# Reading a nanobody interface with a Rhodobacterales SH3 domain-containing protein

The target is an SH3 domain-containing protein from Rhodobacterales: MGSHQVVADWDAAYDDPILLKEGEEFWLTGKTDNWDGYVWVWAKNQAGQEGWIPDNLANSIGSKTYATTDFSALELTCRQGEELHGRAETHGWVLCKNAVGLEGWVPAKNLKRIPNP

The starting nanobody, numbered sequentially rather than by an antibody scheme: EVKLVESGGGLVQPGGSLRLSCAASGFKIRLFNMAWYRQTPGKQRDLVADITVDGTTNYGDSVKGRFTISRDNTKNTVYLQMNSLKPEDTAVYYCTAGPARYRLGGPGETSWGQGTQVTVSS

In silico complex, binder last:
């Protein structure tokens, strides 16, 4: 993905959001929502964590649902002007790492991509 | 996990005061609209007071001037100061946090505490 500059502050809201490991069985409640033009599904993992996740993380085989990849719903608190390194993007969010090595999701609308030299 | 724990309820005489507290964990209340509801047996839950992210407060008609909602973002706690209590205020009081529809990994619907009983009787 590459370098991004924060153009608007973001504050992470949750201390211990849902965490899924690739191939982990987890459960969908059937609740869905649409925002920012994307589909989100409500999920519950084996540890009892719940939350909205991108719909593309769910691989349903028969009556069971498995995570398609490792996923942490942890957001990254950041301030306007910070430079972040993006590694992935889904559903309007960018998975970013800051200068001290903390990683989490930031809304893409709060970021501007910095062209590589 | 998102968790809300109410406290401060009890038995009080008419005209008395109570202060309810709602300790939140797992999330930062400053980023959410917070509210108090109450329920008497056989009735629907009624909005008592709410406080928005920007600090705007709203009150149910029956409690205006007597109750005050506030929050302490550093303690992650919401309060309801209840003055001039009446028998009609007898109910279970619930703290709520608004849904996290516009954030990753949060609760999908309004989060509710377990409730705290307030009884106003002579």
């Amino acid at each position: 993905m590459g370098s991004h500059q924060v153009v608007a502050d973001w504050d992470a809201a949750y201390d211990d959001p849902i965490l899924l490991k690739e191939g982990e069985e987890f459960w969908l409640t059937g609740k869905t929502d649409n925002w920012d033009g994307y589909v989100w599904v409500w999920a519950k993992n084996q540890a009892g964590q719940e939350g909205w996740i991108p719909d593309n993380l769910a691989n349903s085989i028969g009556s069971k649902t498995y995570a398609t990849t490792d996923f942490s719903a942890l957001e990254l608190t950041c301030r306007q002007g910070e430079e972040l390194h993006g590694r992935a993007e889904t559903h309007g969010w960018v998975l970013c790492k800051n200068a001290v090595g903390l990683e989490g999701w930031v809304p893409a609308k709060n970021l501007k991509r910095i062209p590589n030299p | 996990e998102v968790k809300l724990v109410e406290s401060g309820g009890g038995l009080v005489q008419p005209g008395g005061s109570l202060r309810l507290s709602c300790a939140a964990s797992g999330f930062k209340i400053r980023l959410f609209n917070m509210a108090w509801y109450r329920q008497t047996p056989g009735k629907q839950r009624d909005l008592v007071a709410d406080i928005t992210v920007d600090g705007t407060t709203n009150y149910g008609d029956s409690v205006k001037g007597r109750f005050t909602i506030s929050r302490d973002n550093t303690k992650n706690t919401v309060y309801l100061q209840m003055n001039s209590l009446k028998p009609e205020d007898t109910a279970v009081y619930y703290c709520t946090a608004g849904p996290a529809r516009y954030r990753l990994g949060g609760p999908g619907e309004t989060s509710w505490g377990q409730g705290t009983q307030v009884t106003v009787s002579s």

All structures here are predictions, and every change in binding comes from a computer model's assessment of them, not from measurement.

## CDR1 and the middle of CDR3

The first candidate combines Arg30→Leu and Phe32→Tyr in CDR1, and it ranks far worse than the starting design, which remains the baseline. Binder Arg30 forms a salt bridge with target Asp11, which leucine cannot do. Phe32 rests against target Ala13 and Tyr14, where an added hydroxyl may fit poorly. The variant has no reliable predicted placement, so either replacement could be responsible.

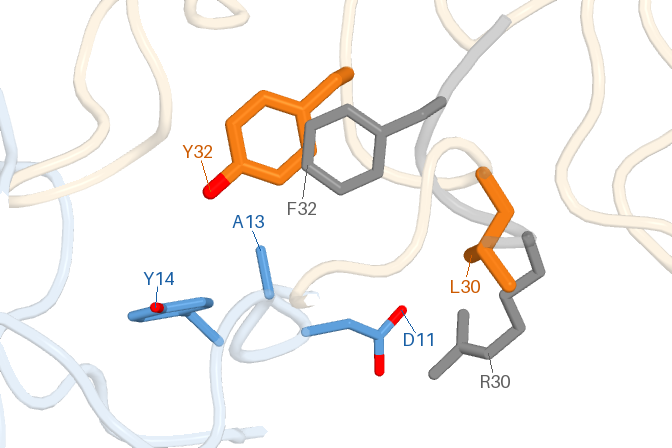
Arg30→Leu and Phe32→Tyr, old side chains in gray and new in orange, beside target Asp11, Ala13 and Tyr14 in blue. Dashes in these pictures mark polar contacts in a single prediction; a bond that most other predictions lack is treated as absent in the text.

Tyr102→Trp in CDR3 is predicted to be tolerated, with no clear gain, and is not kept. The tyrosine lies against target Trp35, whereas the larger indole only grazes target Trp10, Trp35 and Trp93. Wider but lighter contact seems to be an even trade.

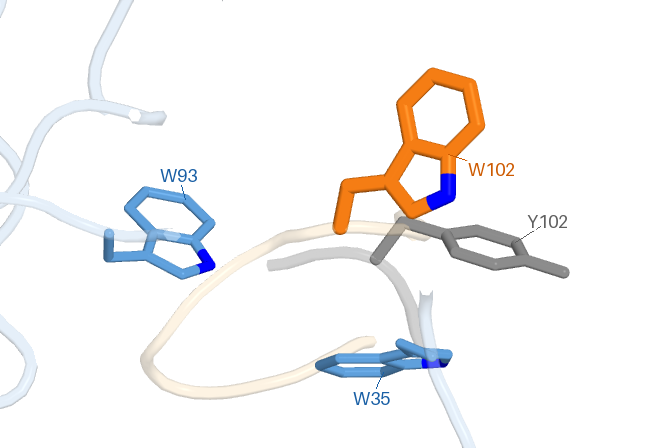
Tyr102→Trp with target Trp35 and Trp93.

With Pro107→Gly, the ranking hardly moves and the baseline stands. Proline leans on target Tyr14, while glycine just brushes target Trp42. Neither the ring's contact nor its stiffness appears essential here.

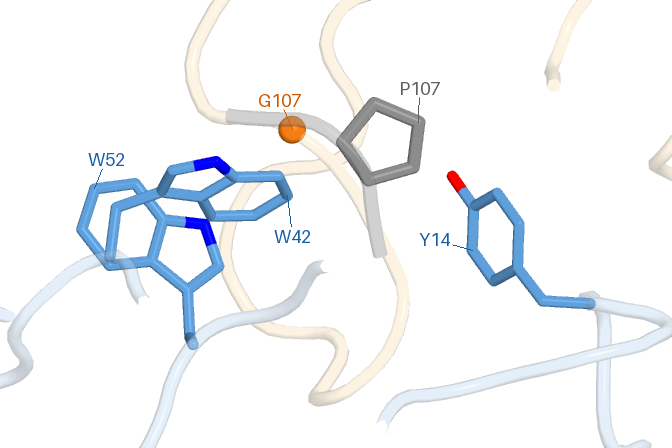
Pro107→Gly near target Tyr14, Trp42 and Trp52.

Pairing Phe32→Tyr with Tyr102→Val is predicted to be severely damaging. The original rings meet target Ala13 and Tyr14, and target Trp35, respectively, and the new complex cannot be modelled with confidence. Phe32→Tyr is common to this candidate and the first, which makes it a suspect, but valine's shorter reach could also matter.

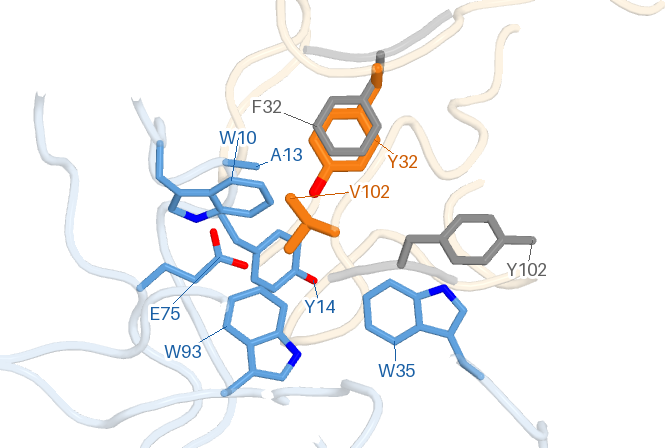
Phe32→Tyr and Tyr102→Val with target residues including Ala13, Tyr14 and Trp35.

Next come Phe27→His and Gly106→Lys, and predicted affinity decreases sharply. In the baseline, Phe27 touches target Tyr14, and Gly106 makes a main-chain hydrogen bond with the backbone of target Trp52. A more polar ring or a long charged side chain might disturb these contacts, though the variant's geometry is too uncertain to tell.

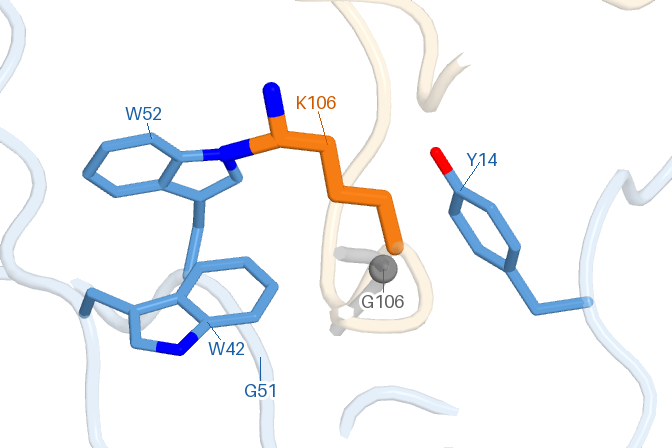
Gly106→Lys near target Tyr14, Trp42, Gly51 and Trp52.

The candidate carrying Arg103→Phe and Gly105→Leu ranks worse. Binder Arg103 lies along target Trp10, Ala13 and Tyr14, hydrogen-bonds to the target's Asp11 backbone and forms a salt bridge with its Glu75. Phenylalanine cannot supply those polar links, and leucine may hinder the backbone bond between Gly105 and target Trp52. No dependable pose is available to check either idea.

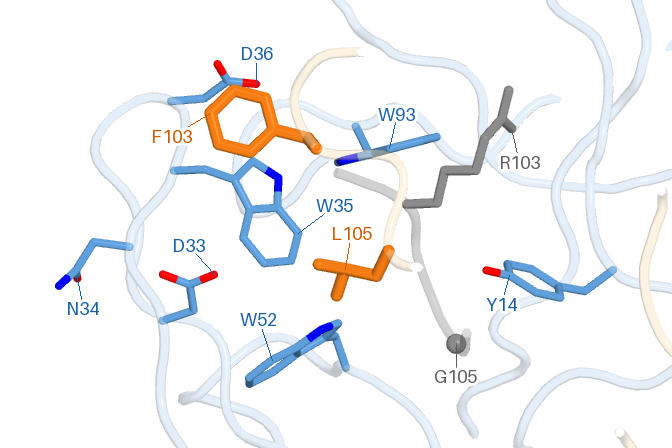
Arg103→Phe and Gly105→Leu laid onto the earlier pose, with target residues including Tyr14, Trp35 and Trp52.

Arg103→Tyr together with Thr110→Glu ranks better, and both enter the baseline. Tyr103 keeps contact with target Ala13 and Tyr14. As the pose shifts, binder Arg101 takes over the links to the target's Asp11 backbone and Glu75, which may compensate for the missing arginine. Binder Glu109 also reaches target Trp42, while Pro107 leaves target Tyr14. Position 110 has no lasting contact before or after, but an indirect contribution remains possible.

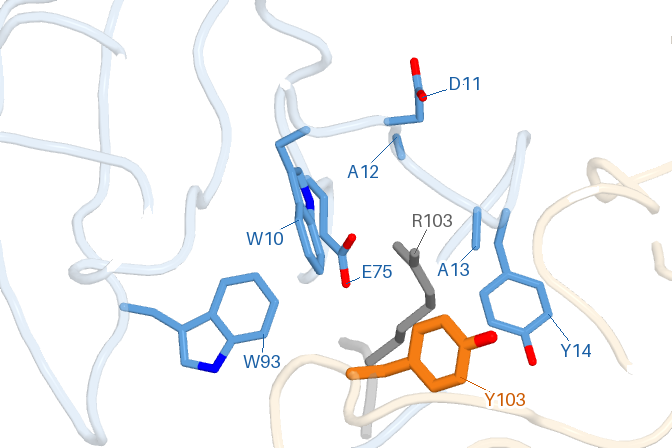
Arg103→Tyr with target residues including Asp11, Ala13, Tyr14 and Glu75.

## The loop flanks and the glycines of CDR3

For Gly26→Ala with Tyr102→Arg, predicted affinity decreases. Ala26 preserves the backbone bond to target Asp15. Arg102 stays against target Trp35 and exchanges target Trp93 for a salt bridge with target Asp33. However, the binder moves: Lys28 loses its salt bridge to target Asp15, Glu109 leaves target Trp42, and Pro107 regains target Tyr14 but loses a bond to target Trp52. The new charge pair apparently does not cover these costs.

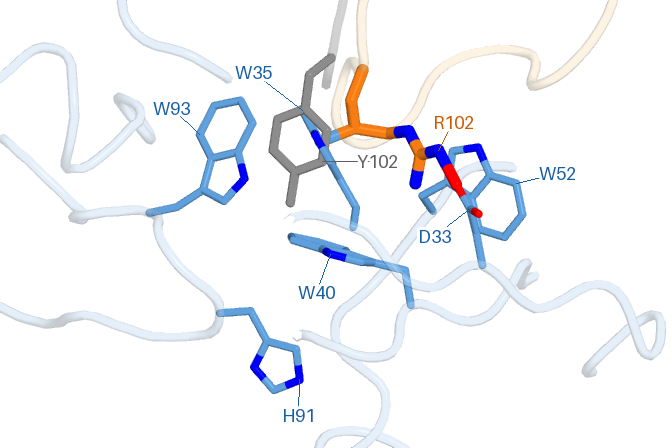
Tyr102→Arg with target residues including Asp33, Trp35 and Trp93.

Ala100→Thr plus Ser111→Trp is predicted to be advantageous and becomes the baseline. Ser111 has no stable partner, but tryptophan spreads across target Tyr14, Lys31 and Trp42 and hydrogen-bonds to that tyrosine. In the shifted pose, framework Val2 engages target Trp42 and Glu50, although Phe32 and Tyr102 loosen from target Tyr14 and Trp35, respectively. Thr100 makes no steady contact, so the surface covered by the indole is the likelier, though unproven, explanation.

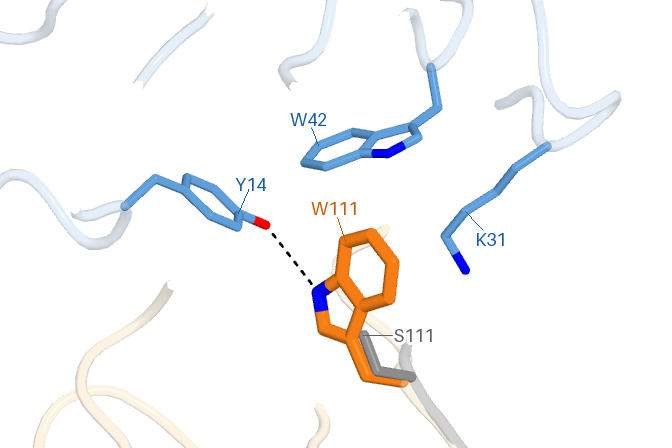
Ser111→Trp with target Tyr14, Lys31 and Trp42, the old binder laid onto the new pose.

Combining Phe27→Met with Gly105→Ser gives a candidate that ranks worse. Methionine still meets target Tyr14, but serine loses the glycine's faint contacts with target Trp10, Trp35, Pro107 and Lys109. Binder Tyr103 also drops a hydrogen bond to target Asp11, while some packing is gained elsewhere. A flat ring at 27 or glycine's backbone freedom at 105 may be what is missed.

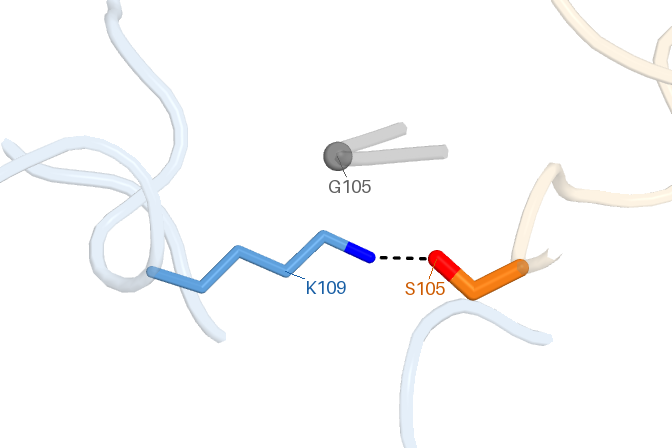
Gly105→Ser near target Lys109, the old binder laid onto the new pose.

On making Gly106→Asp alone, predicted affinity increases, and the replacement is carried forward. The glycine's backbone bond to target Trp35 gives way to a side-chain hydrogen bond with the backbone of target Asp36. Binder Glu109 gains contact with target Trp52, while bonds to target Asp11 and Asp33 disappear. Because the new carboxylate also sits near the negative charge of target Asp36, the contacts explain this result only partly.

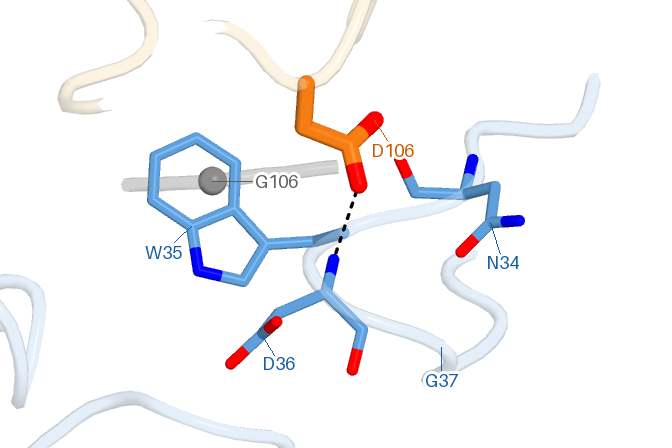
Gly106→Asp beside target Asn34, Trp35, Asp36 and Gly37, the old binder laid onto the new pose.

## CDR3 and the target's tryptophans

The triple replacement Gly98→Pro, Pro99→Leu and Tyr102→Trp ranks better, so all three join the baseline. Position 98 still has no steady partner, and Leu99 only skims target Tyr14 and Trp52. Where Tyr102 scarcely reaches target Trp35, Trp102 nestles among target Trp10, Trp35, Pro107 and Lys109. The pose changes too, giving Thr100 and Arg101 backbone bonds to target Tyr14 and Asp33, respectively, as Val2 and Glu109 leave that tyrosine.

Tyr102→Trp is neutral in the starting design, so any benefit from it probably depends on context. Moving the proline may reshape the loop to suit the indole, but this candidate cannot separate the effects.

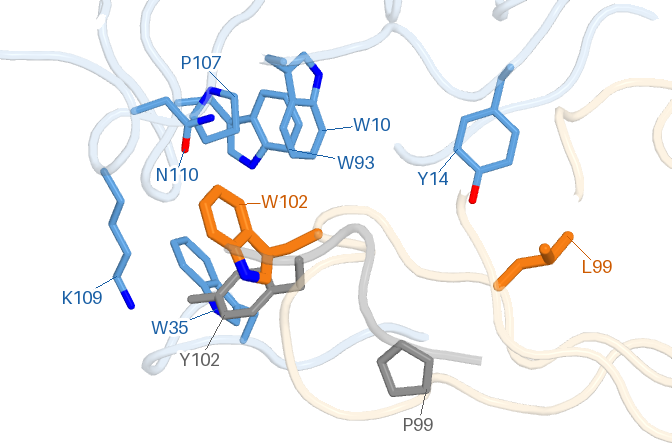
Tyr102→Trp and Pro99→Leu with target residues including Trp10, Tyr14, Trp35, Pro107 and Lys109.

Lys28→Val with Tyr103→Phe brings a large decrease in predicted affinity. Binder Lys28 bonds to the target backbone at Ala12 and Ala13 and pairs with target Asp15. Tyr103 touches target Trp10 and Ala13 and hydrogen-bonds to the target's Asp11 backbone. Removing both the amine and the hydroxyl plausibly releases these anchors, although no trustworthy pose emerges.

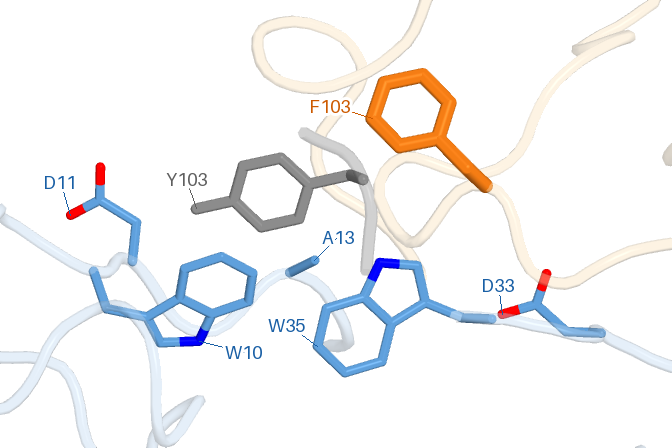
Tyr103→Phe laid onto the earlier pose, near target Trp10, Asp11 and Ala13.

A candidate with Tyr103→Gly and Trp111→Ser ranks far worse. Glycine retains none of the tyrosine's steady contacts, and serine offers a hydrogen bond to target Lys31 in place of broad contact with target Lys31 and Trp42. Binder Thr100 and Arg101 also lose their bonds to target Tyr14 and Asp33. Arg101 finds target Trp10 and Asp11 instead, apparently too little to replace the aromatic surface.

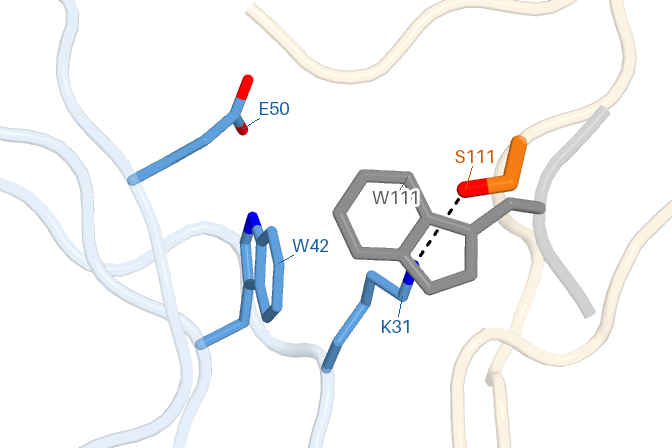
Trp111→Ser with target Lys31, Trp42 and Glu50.

Introducing Trp102→Arg and Leu104→Asn is predicted to be damaging. Of the indole's target partners, arginine keeps only Trp10. Asn104 trades leucine's contact with target Trp10 for a bond to the target's Asn34 backbone, and neighbouring Tyr103 lets go of target Asp11 and Ala13. This tryptophan-rich patch seems to prefer nonpolar cover.

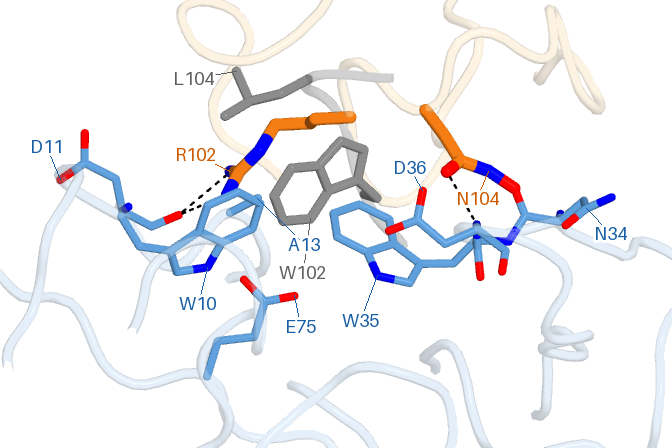
Trp102→Arg and Leu104→Asn with target residues including Trp10, Asn34 and Trp35.

## Side chains facing target Asp11, Tyr14 and Glu75

Leu31→Ile, on its own in CDR1, ranks far worse. Both isomers touch target Asp11 and Ala13, so the local contacts do not explain the drop. The losses appear in CDR3: Thr100 and Tyr103 lose hydrogen bonds to target Tyr14 and Asp11, and Trp102 leaves target Lys109. Branching closer to the backbone may alter how the loops sit together.

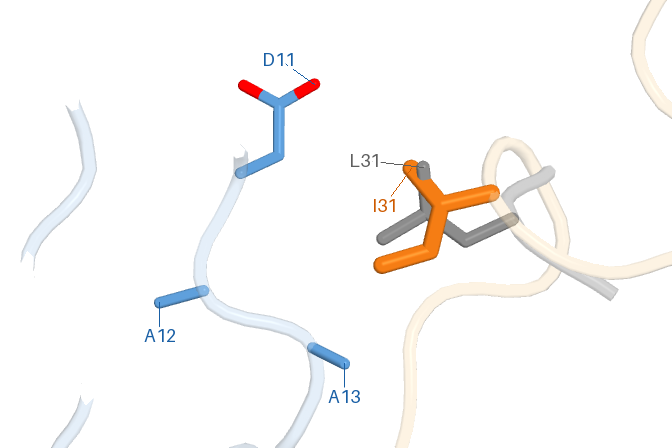
Leu31→Ile beside target Asp11, Ala12 and Ala13.

Predicted affinity decreases steeply with Phe27→Ile and Leu99→Tyr. Binder Phe27 lies against target Tyr14, and Leu99 lightly contacts that residue and target Trp52. Losing one ring or crowding in another could upset this region, but the variant cannot be placed reliably. Every Phe27 replacement tried accompanies a worse ranking, always alongside a second change.

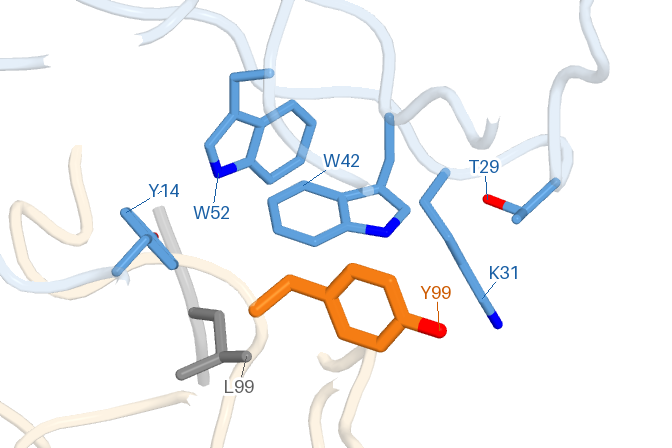
Leu99→Tyr with target residues including Tyr14, Trp42 and Trp52.

Arg101→Met with Trp111→Gln is predicted to be strongly damaging. Methionine keeps the backbone bond to target Asp33 and contact with target Trp40, Trp52 and Trp93, but loses the salt bridge to target Glu75 and the bond to the target's Ala73 backbone. Gln111 hydrogen-bonds to target Lys31 without covering target Trp42, and Glu110 loses its backbone bond to that lysine. The missing charge, the missing indole or both may account for the result.

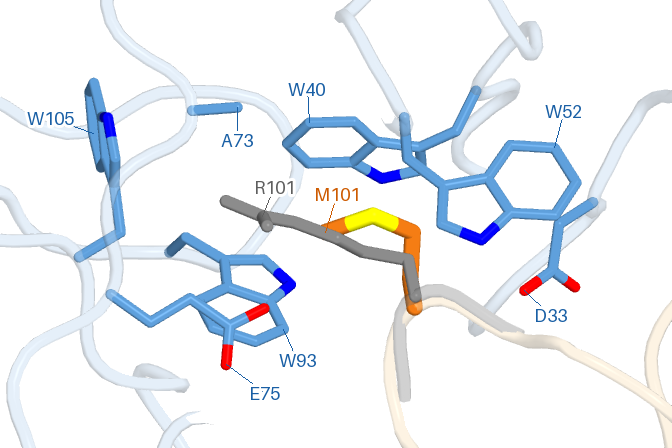
Arg101→Met among target residues including Trp40, Trp52, Ala73, Glu75 and Trp93.

## The whole interface

The best design carries Gly98→Pro, Pro99→Leu, Ala100→Thr, Tyr102→Trp, Arg103→Tyr, Gly106→Asp, Thr110→Glu and Ser111→Trp, all in CDR3. It ranks far better than the start, and its interface is predicted with confidence.

Its sequence is: EVKLVESGGGLVQPGGSLRLSCAASGFKIRLFNMAWYRQTPGKQRDLVADITVDGTTNYGDSVKGRFTISRDNTKNTVYLQMNSLKPEDTAVYYCTAPLTRWYLGDPGEEWWGQGTQVTVSS

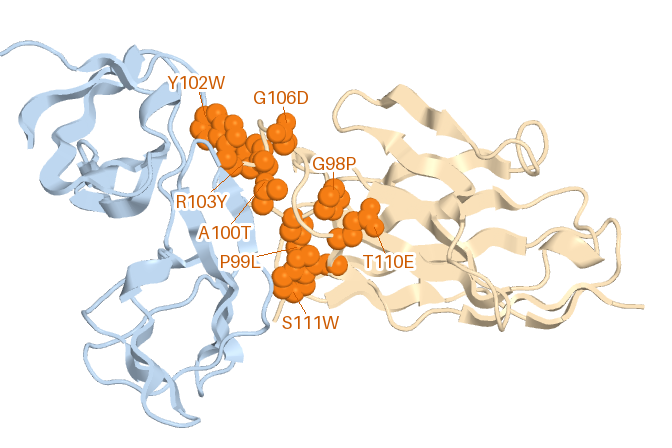
The final complex, with the target pale blue, the binder pale orange and side chains that differ from the start as orange spheres.

The predictions favor keeping CDR1 as it starts, against the target stretch from Asp11 to Asp15. Positive Lys28 and Arg30 pair with the target's aspartates, while hydrophobic Phe27, Leu31 and Phe32 cover its Ala13 and Tyr14.

In CDR3, they favor arginine at 101, which can both lie among the target's tryptophans and pair with its Glu75. Large aromatics suit position 102, by target Trp10 and Trp35, and position 111, by target Lys31 and Trp42. Tyrosine at 103 supplies both a ring and a hydrogen bond. Aspartate at 106 is favored in a single replacement, though it has no steady contact in the final model.

The predictions argue against isoleucine at 31 and, less certainly because the replacements come in pairs, against stripping the positive charges at 28, 30 and 101, altering the CDR1 phenylalanines, or giving up the rings at 102, 103 and 111.